Minibinder mutations against an Aha1-like domain

The target is the Activator of Hsp90 ATPase homologue 1/2-like C-terminal domain-containing protein from Methylobacterium.

Target sequence: MIQIVPVVVLKHVVRAPHPDVFRAWTDPLLIMRWLAPGASVMELAETDLRVGGAFLLRRRDPDGASHSVTGHYEEIRRGHSLHQTWTYEGPNPLLRIGETLIHVDLLSVGDRATEITLTHRRIVSADVRNAYREDWRSCFSKLQAALA

Starting binder sequence: MSDDDRSRRPLAMIAQTLELPSGVRARLAVALTEHIETGSRRFKVDVRLSDPSGTLTDADRDVIARAAREAKAALIDVARRQ

Backbone model:
Amino acid sequence: MIQIVPVVVLKHVVRAPHPDVFRAWTDPLLIMRWLAPGASVMELAETDLRVGGAFLLRRRDPDGASHSVTGHYEEIRRGHSLHQTWTYEGPNPLLRIGETLIHVDLLSVGDRATEITLTHRRIVSADVRNAYREDWRSCFSKLQAALA
Amino acid sequence: MSDDDRSRRPLAMIAQTLELPSGVRARLAVALTEHIETGSRRFKVDVRLSDPSGTLTDADRDVIARAAREAKAALIDVARRQ
Repeated sequence: MIQIVPVVVLKHVVRAPHPDVFRAWTDPLLIMRWLAPGASVMELAETDLRVGGAFLLRRRDPDGASHSVTGHYEEIRRGHSLHQTWTYEGPNPLLRIGETLIHVDLLSVGDRATEITLTHRRIVSADVRNAYREDWRSCFSKLQAALA
Repeated sequence: MSDDDRSRRPLAMIAQTLELPSGVRARLAVALTEHIETGSRRFKVDVRLSDPSGTLTDADRDVIARAAREAKAALIDVARRQ
């Protein structure tokens, strides 16, 4: 039997140059604006943007439930790509699967737009992959406004 | 621990590492806090140098001040979305 390691891949185009999009993923001022799904609000963003540097993100739902993501940066190509670990802690048992990996790759589309490719790895369950896909799509729906 | 600190809760906070013009690295942490009884809101700003013996230039201080102002504005915006 050939086992294929499943991955979530999302592509999203935003009207901003790639250095600005890179800042949206790495600058806590911008992270606070968009990197929370649905009606959730990011209330804490701590970053140490260097290889091996840690980050902590905490968001709160309207009902008061708290969700955290921790991890560290594994590769940084400023303006172009970002690799980091991604560990969820919170009340959603689907997302409590231990350490995962995300890769963010930025490709210019003309002068004023960027295609983001988000790859989310180490997610064995299809239900968990679907949950992450929905959360990422929700976050991406906020990104254009965060860059204004 | 002071009574004022025990009477305040954080509403939102940001922390980041700054690379300053002189080459000095600093950790900036900014929190928006609220007094649990009065609702009074206050910022708490903390700056720590990676090398405690380091010396800040005027250009370094200007960068820190700008980053703190931007963080405060972002935290107010977060609090409004609540």

All structures and binding effects described here, however plausible, are computed predictions and not measurements.

Here L75E is examined, and predicted binding to the target is greatly diminished by it. The binder's L75, on its helix, only grazes target M32, yet with glutamate there the complex cannot be modelled reliably. A charge is probably unwelcome beside this nonpolar side chain. The parent sequence, meaning the best design so far, remains the starting one.

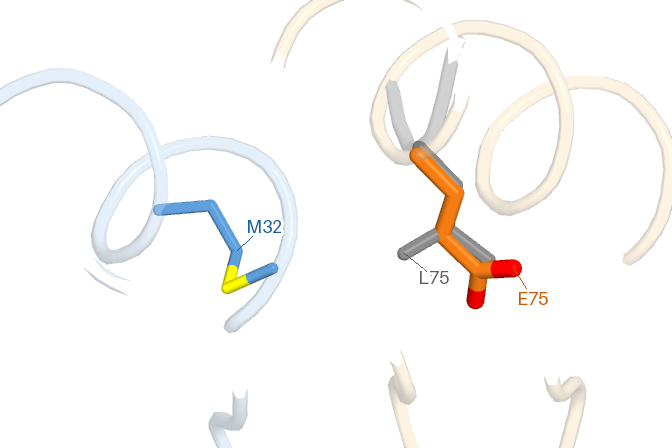
L75E is overlaid on the parent's pose near target M32, with the old side chain in gray, the new one in orange and the target residue in blue. In every panel, a dashed line is a polar contact in that particular model; the discussion ignores those that don't recur across predictions.

As for L11A, the binder is predicted to end up binding far worse. L11, on the binder's first strand, makes only marginal contact with target E43, but the alanine mutant has no dependable placement on the target. So light a contact does not explain the loss; the leucine may support the binder's own fold.

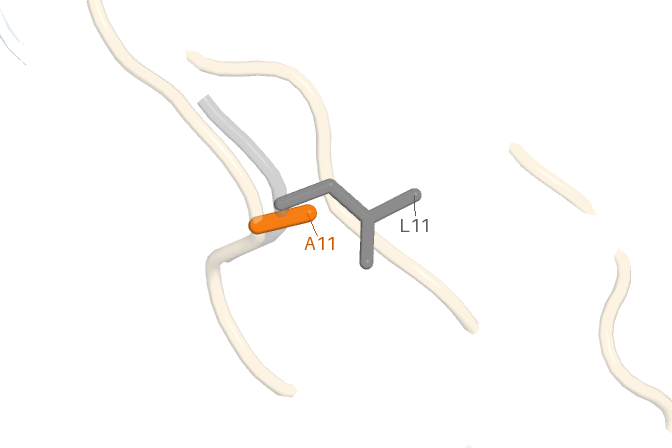
L11A is overlaid on the parent's pose, with no target residue near enough to draw.

If the binder is given A74V, it is expected to bind the target better. Alanine at this helix position hardly reaches target L29, whereas valine rests against both L29 and M32. The larger nonpolar side chain seems to fill space beside the target's hydrophobic helix. This mutant becomes the parent sequence.

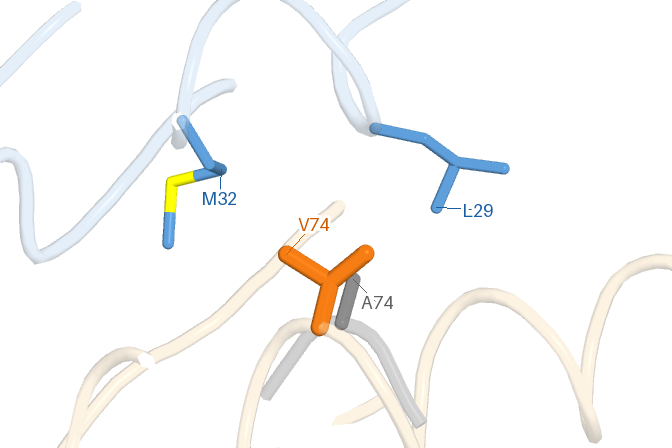
A74V is shown with target L29 and M32.

The I14W variant shows much poorer predicted binding. I14, on the binder's first strand, nestles against target P28, L29 and M32, and with tryptophan no convincing complex emerges. The indole ring is probably too bulky for this site, although it is hydrophobic.

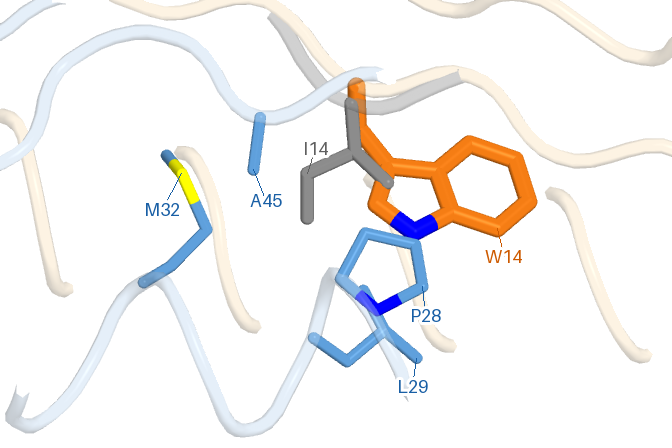
I14W is shown with target P28, L29, M32 and A45.

Here M13P is examined, and modelled binding is sharply reduced. The backbone of binder M13 hydrogen-bonds to the backbone of target E43 and A45, pairing strand with strand, and the residue also lies against target L44. The mutant finds no reliable binding position. Proline lacks an amide hydrogen and fits poorly in a strand, so it likely breaks the pairing.

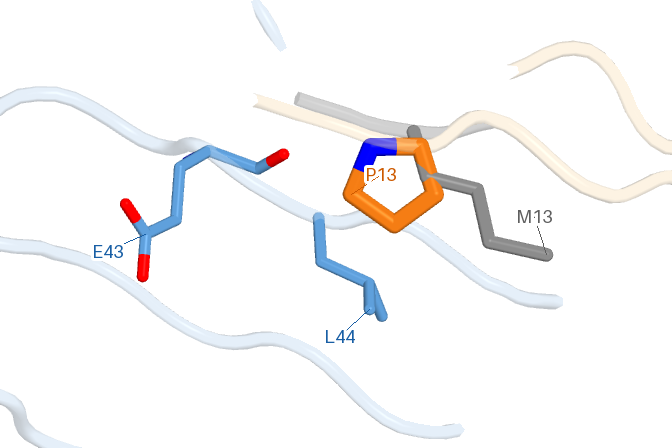
M13P is overlaid on the parent's pose beside target E43 and L44.

As for R27Y, the binder ends up binding far worse in the prediction. From the binder's second strand, R27 forms a salt bridge with target E46 and a hydrogen bond to the backbone of target T47. Tyrosine leaves the bound arrangement uncertain, presumably because it cannot replace arginine's long, charged hydrogen-bond donor.

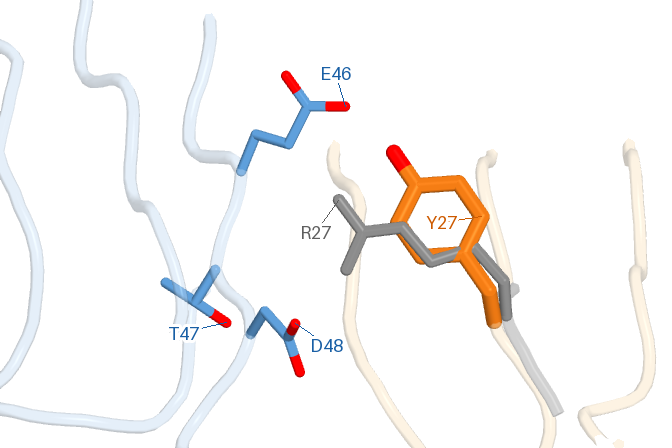
R27Y is overlaid on the parent's pose near target E46, T47 and D48.

Given A15Q, the binder is expected to bind much more weakly. Binder A15 pairs through its backbone with target A45 and T47 and sits against E46. No trustworthy complex is obtained with glutamine, which suggests that the paired strands leave little room for a long side chain here.

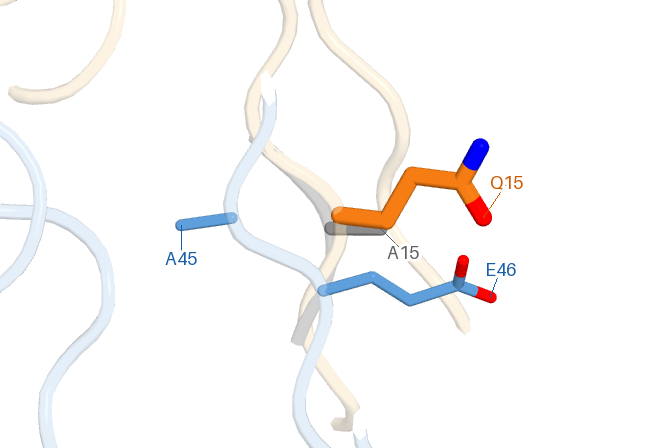
A15Q is shown with target A45 and E46.

The S50E variant shows better predicted binding. The serine, in a binder loop, has no lasting contact with the target, while glutamate forms a salt bridge with target R50. It also comes near the negative target D48, but the attraction appears to outweigh that repulsion. The parent sequence now carries A74V+S50E.

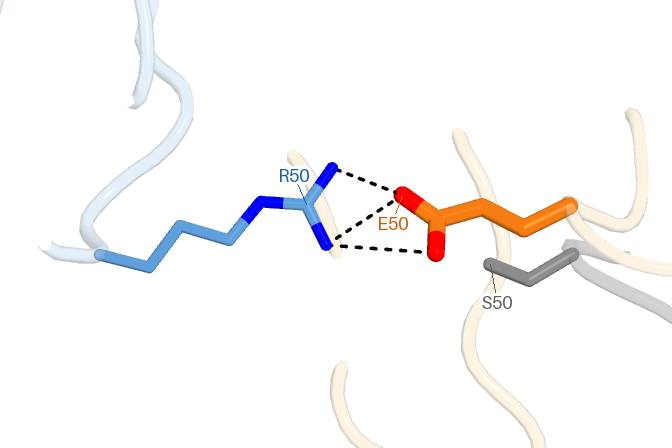
Binder mutation S50E is shown with target R50.

Here L75E is examined again, on the updated parent sequence, and predicted binding is diminished by it. The light touch on target M32 disappears, as does the contact of binder A12 with target E43, although binder R25 gains a salt bridge with target D48. The penalty is milder than before, perhaps because the improved interface tolerates more, but leucine is kept.

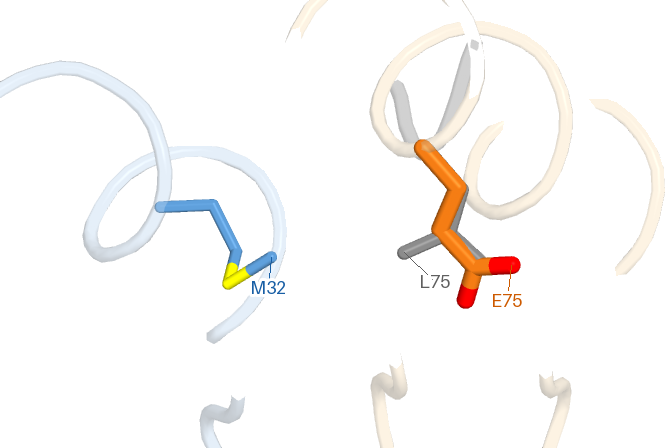
L75E is shown with target M32.

As for R27K, the binder is predicted to bind far worse. Lysine keeps the positive charge but loses the hydrogen bond to the backbone of target T47 and holds no steady contact. The binder shifts on the target, and its T17 loses a hydrogen bond to target D48. Charge alone seems insufficient, with arginine's reach and guanidinium group probably mattering too.

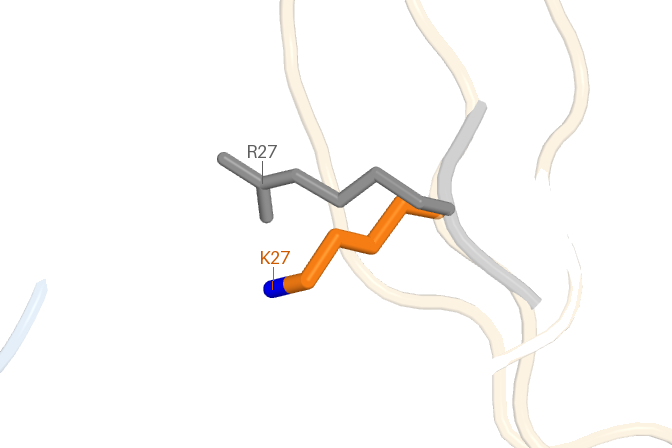
R27K is shown with the parent binder overlaid on the new pose and no target residue near enough to draw.

If the binder is given I14T, it is expected to bind the target far worse. Threonine still touches target P28, L29 and M32, and binder R25 even gains a salt bridge with target D48, so the contacts alone do not explain the drop. A smaller, polar side chain likely covers this nonpolar patch poorly. Together with I14W, this suggests that both size and hydrophobicity matter here.

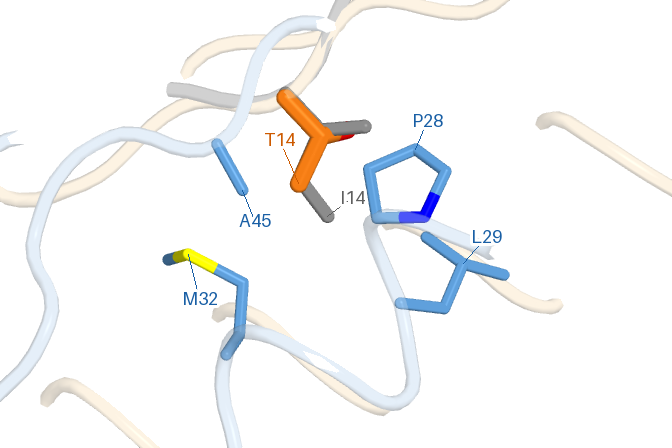
I14T is shown with target P28, L29, M32 and A45.

The R25E variant shows poorer computed binding. R25, on the binder's second strand, lies against target R50 despite their like charges, and glutamate turns that pairing into a salt bridge. However, binder E50 loses its own bridge to target R50 and is no longer near target D48. The glutamates may compete for the same partner, so that a locally attractive mutation displaces a useful contact.

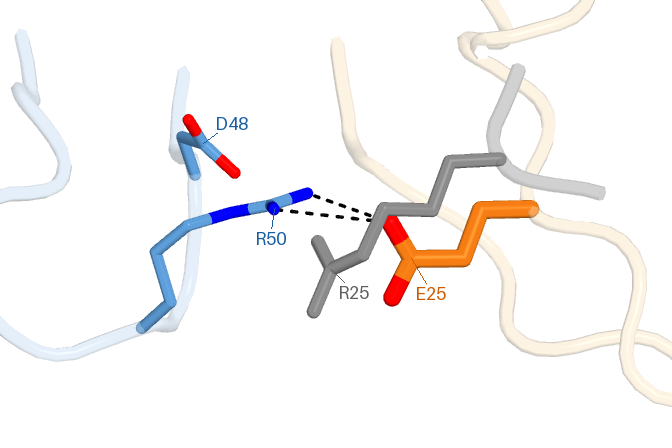
R25E is shown with target D48 and R50.

Here E50P is examined, and predicted binding is weakened by it. Proline in this binder loop gives up the salt bridge to target R50 and makes no stable contact in return. Binder R25 gains a bridge to target D48, apparently without making up the loss. This supports the value of glutamate, which stays.

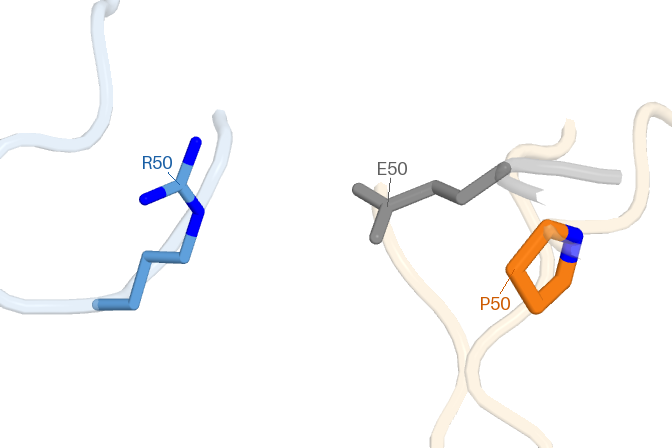
Binder mutation E50P is shown with target R50.

As for A67F, the binder ends up binding far better in the prediction. Alanine at this helix position has no steady target contact, and phenylalanine only brushes target L29. Elsewhere, binder R25 gains a salt bridge with target D48, while the hydrogen bonds from binder T17 to target D48 and from binder R27 to target T47 are lost, along with the contact of binder V74 with target L29. These changes do not readily explain so large a gain; the ring may steady the binder's helix. A67F joins the parent sequence.

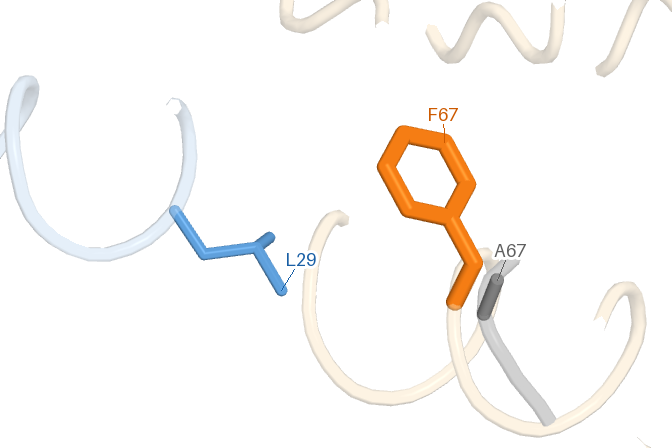
A67F is shown with target L29.

If the binder is given Q16M, it is expected to bind about as well as before. Q16, on the binder's first strand, rests on target P28, and methionine keeps that contact while also reaching target D27. The added contact seems to be worth little, and glutamine is retained.

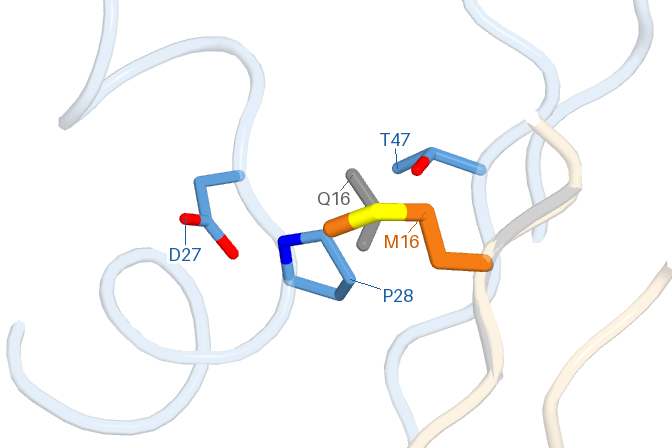
Q16M is shown with target D27, P28 and T47.

The R25Y variant shows essentially unchanged predicted binding. Tyrosine still lies against target R50, but it has neither arginine's salt bridge with target D48 nor its repulsion from R50. The loss and the relief may roughly cancel, and the parent sequence keeps arginine.

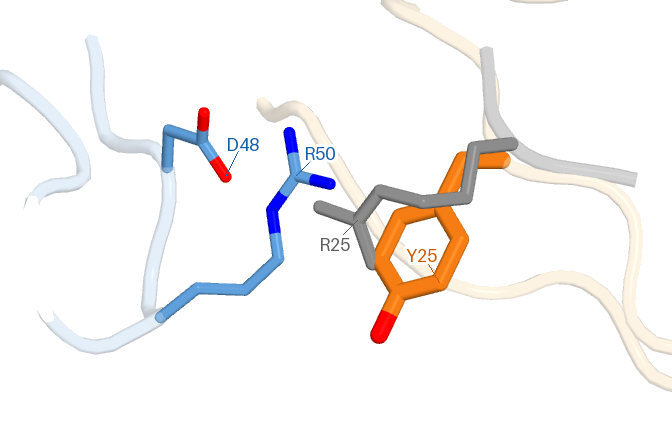
R25Y is shown with target D48 and R50.

Here T17N is examined, and modelled binding is largely unaffected. Like threonine, asparagine on the binder's first strand pairs with the backbone of target T47 and touches D48. It adds hydrogen bonds to target E46 and the T47 backbone, and binder E50 no longer sits near target D48. Such polar bonds may do little more than replace bonds to water. The mutation is not carried forward.

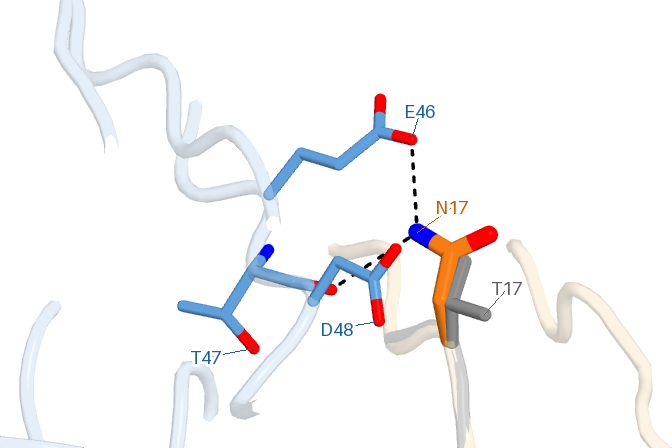
T17N is shown with target E46, T47 and D48.

The best design overall is A74V+S50E+A67F, which is predicted to bind far better than the start and has a confidently modelled interface.

Final binder sequence: MSDDDRSRRPLAMIAQTLELPSGVRARLAVALTEHIETGSRRFKVDVRLEDPSGTLTDADRDVIARFAREAKAVLIDVARRQ

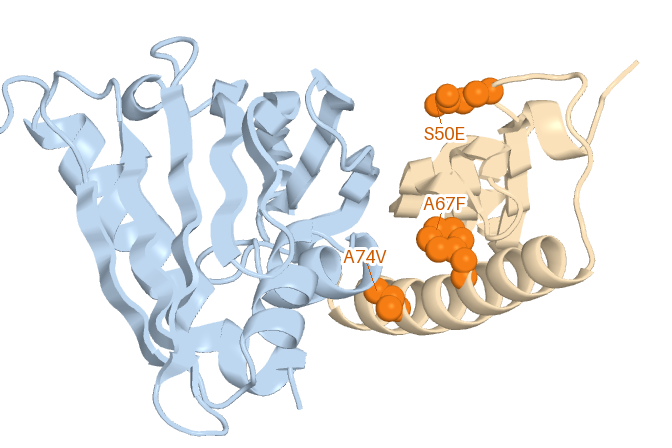
The whole final complex is shown with the target in pale blue, the binder in pale orange and the side chains that differ from the start as orange spheres.

For this target, the predictions favor a binder strand whose backbone, at M13, A15 and T17, pairs with target E43, A45 and T47. Binder position 13 should avoid proline and position 15 does best kept small, while positions 16 and 17 tolerate methionine and asparagine, respectively. Around the hydrophobic patch of target P28, L29 and M32, the favored binder residues are isoleucine at 14, valine at 74 and phenylalanine at 67. Leucines at 11 and 75 are worth keeping despite their light contacts.

Near target E46, D48 and R50, the predictions favor arginine at binder position 27, glutamate at 50, and arginine or tyrosine at 25. They disfavor a very bulky or a small polar residue at 14, lysine or tyrosine at 27, proline at 50, and glutamate at 25 or 75.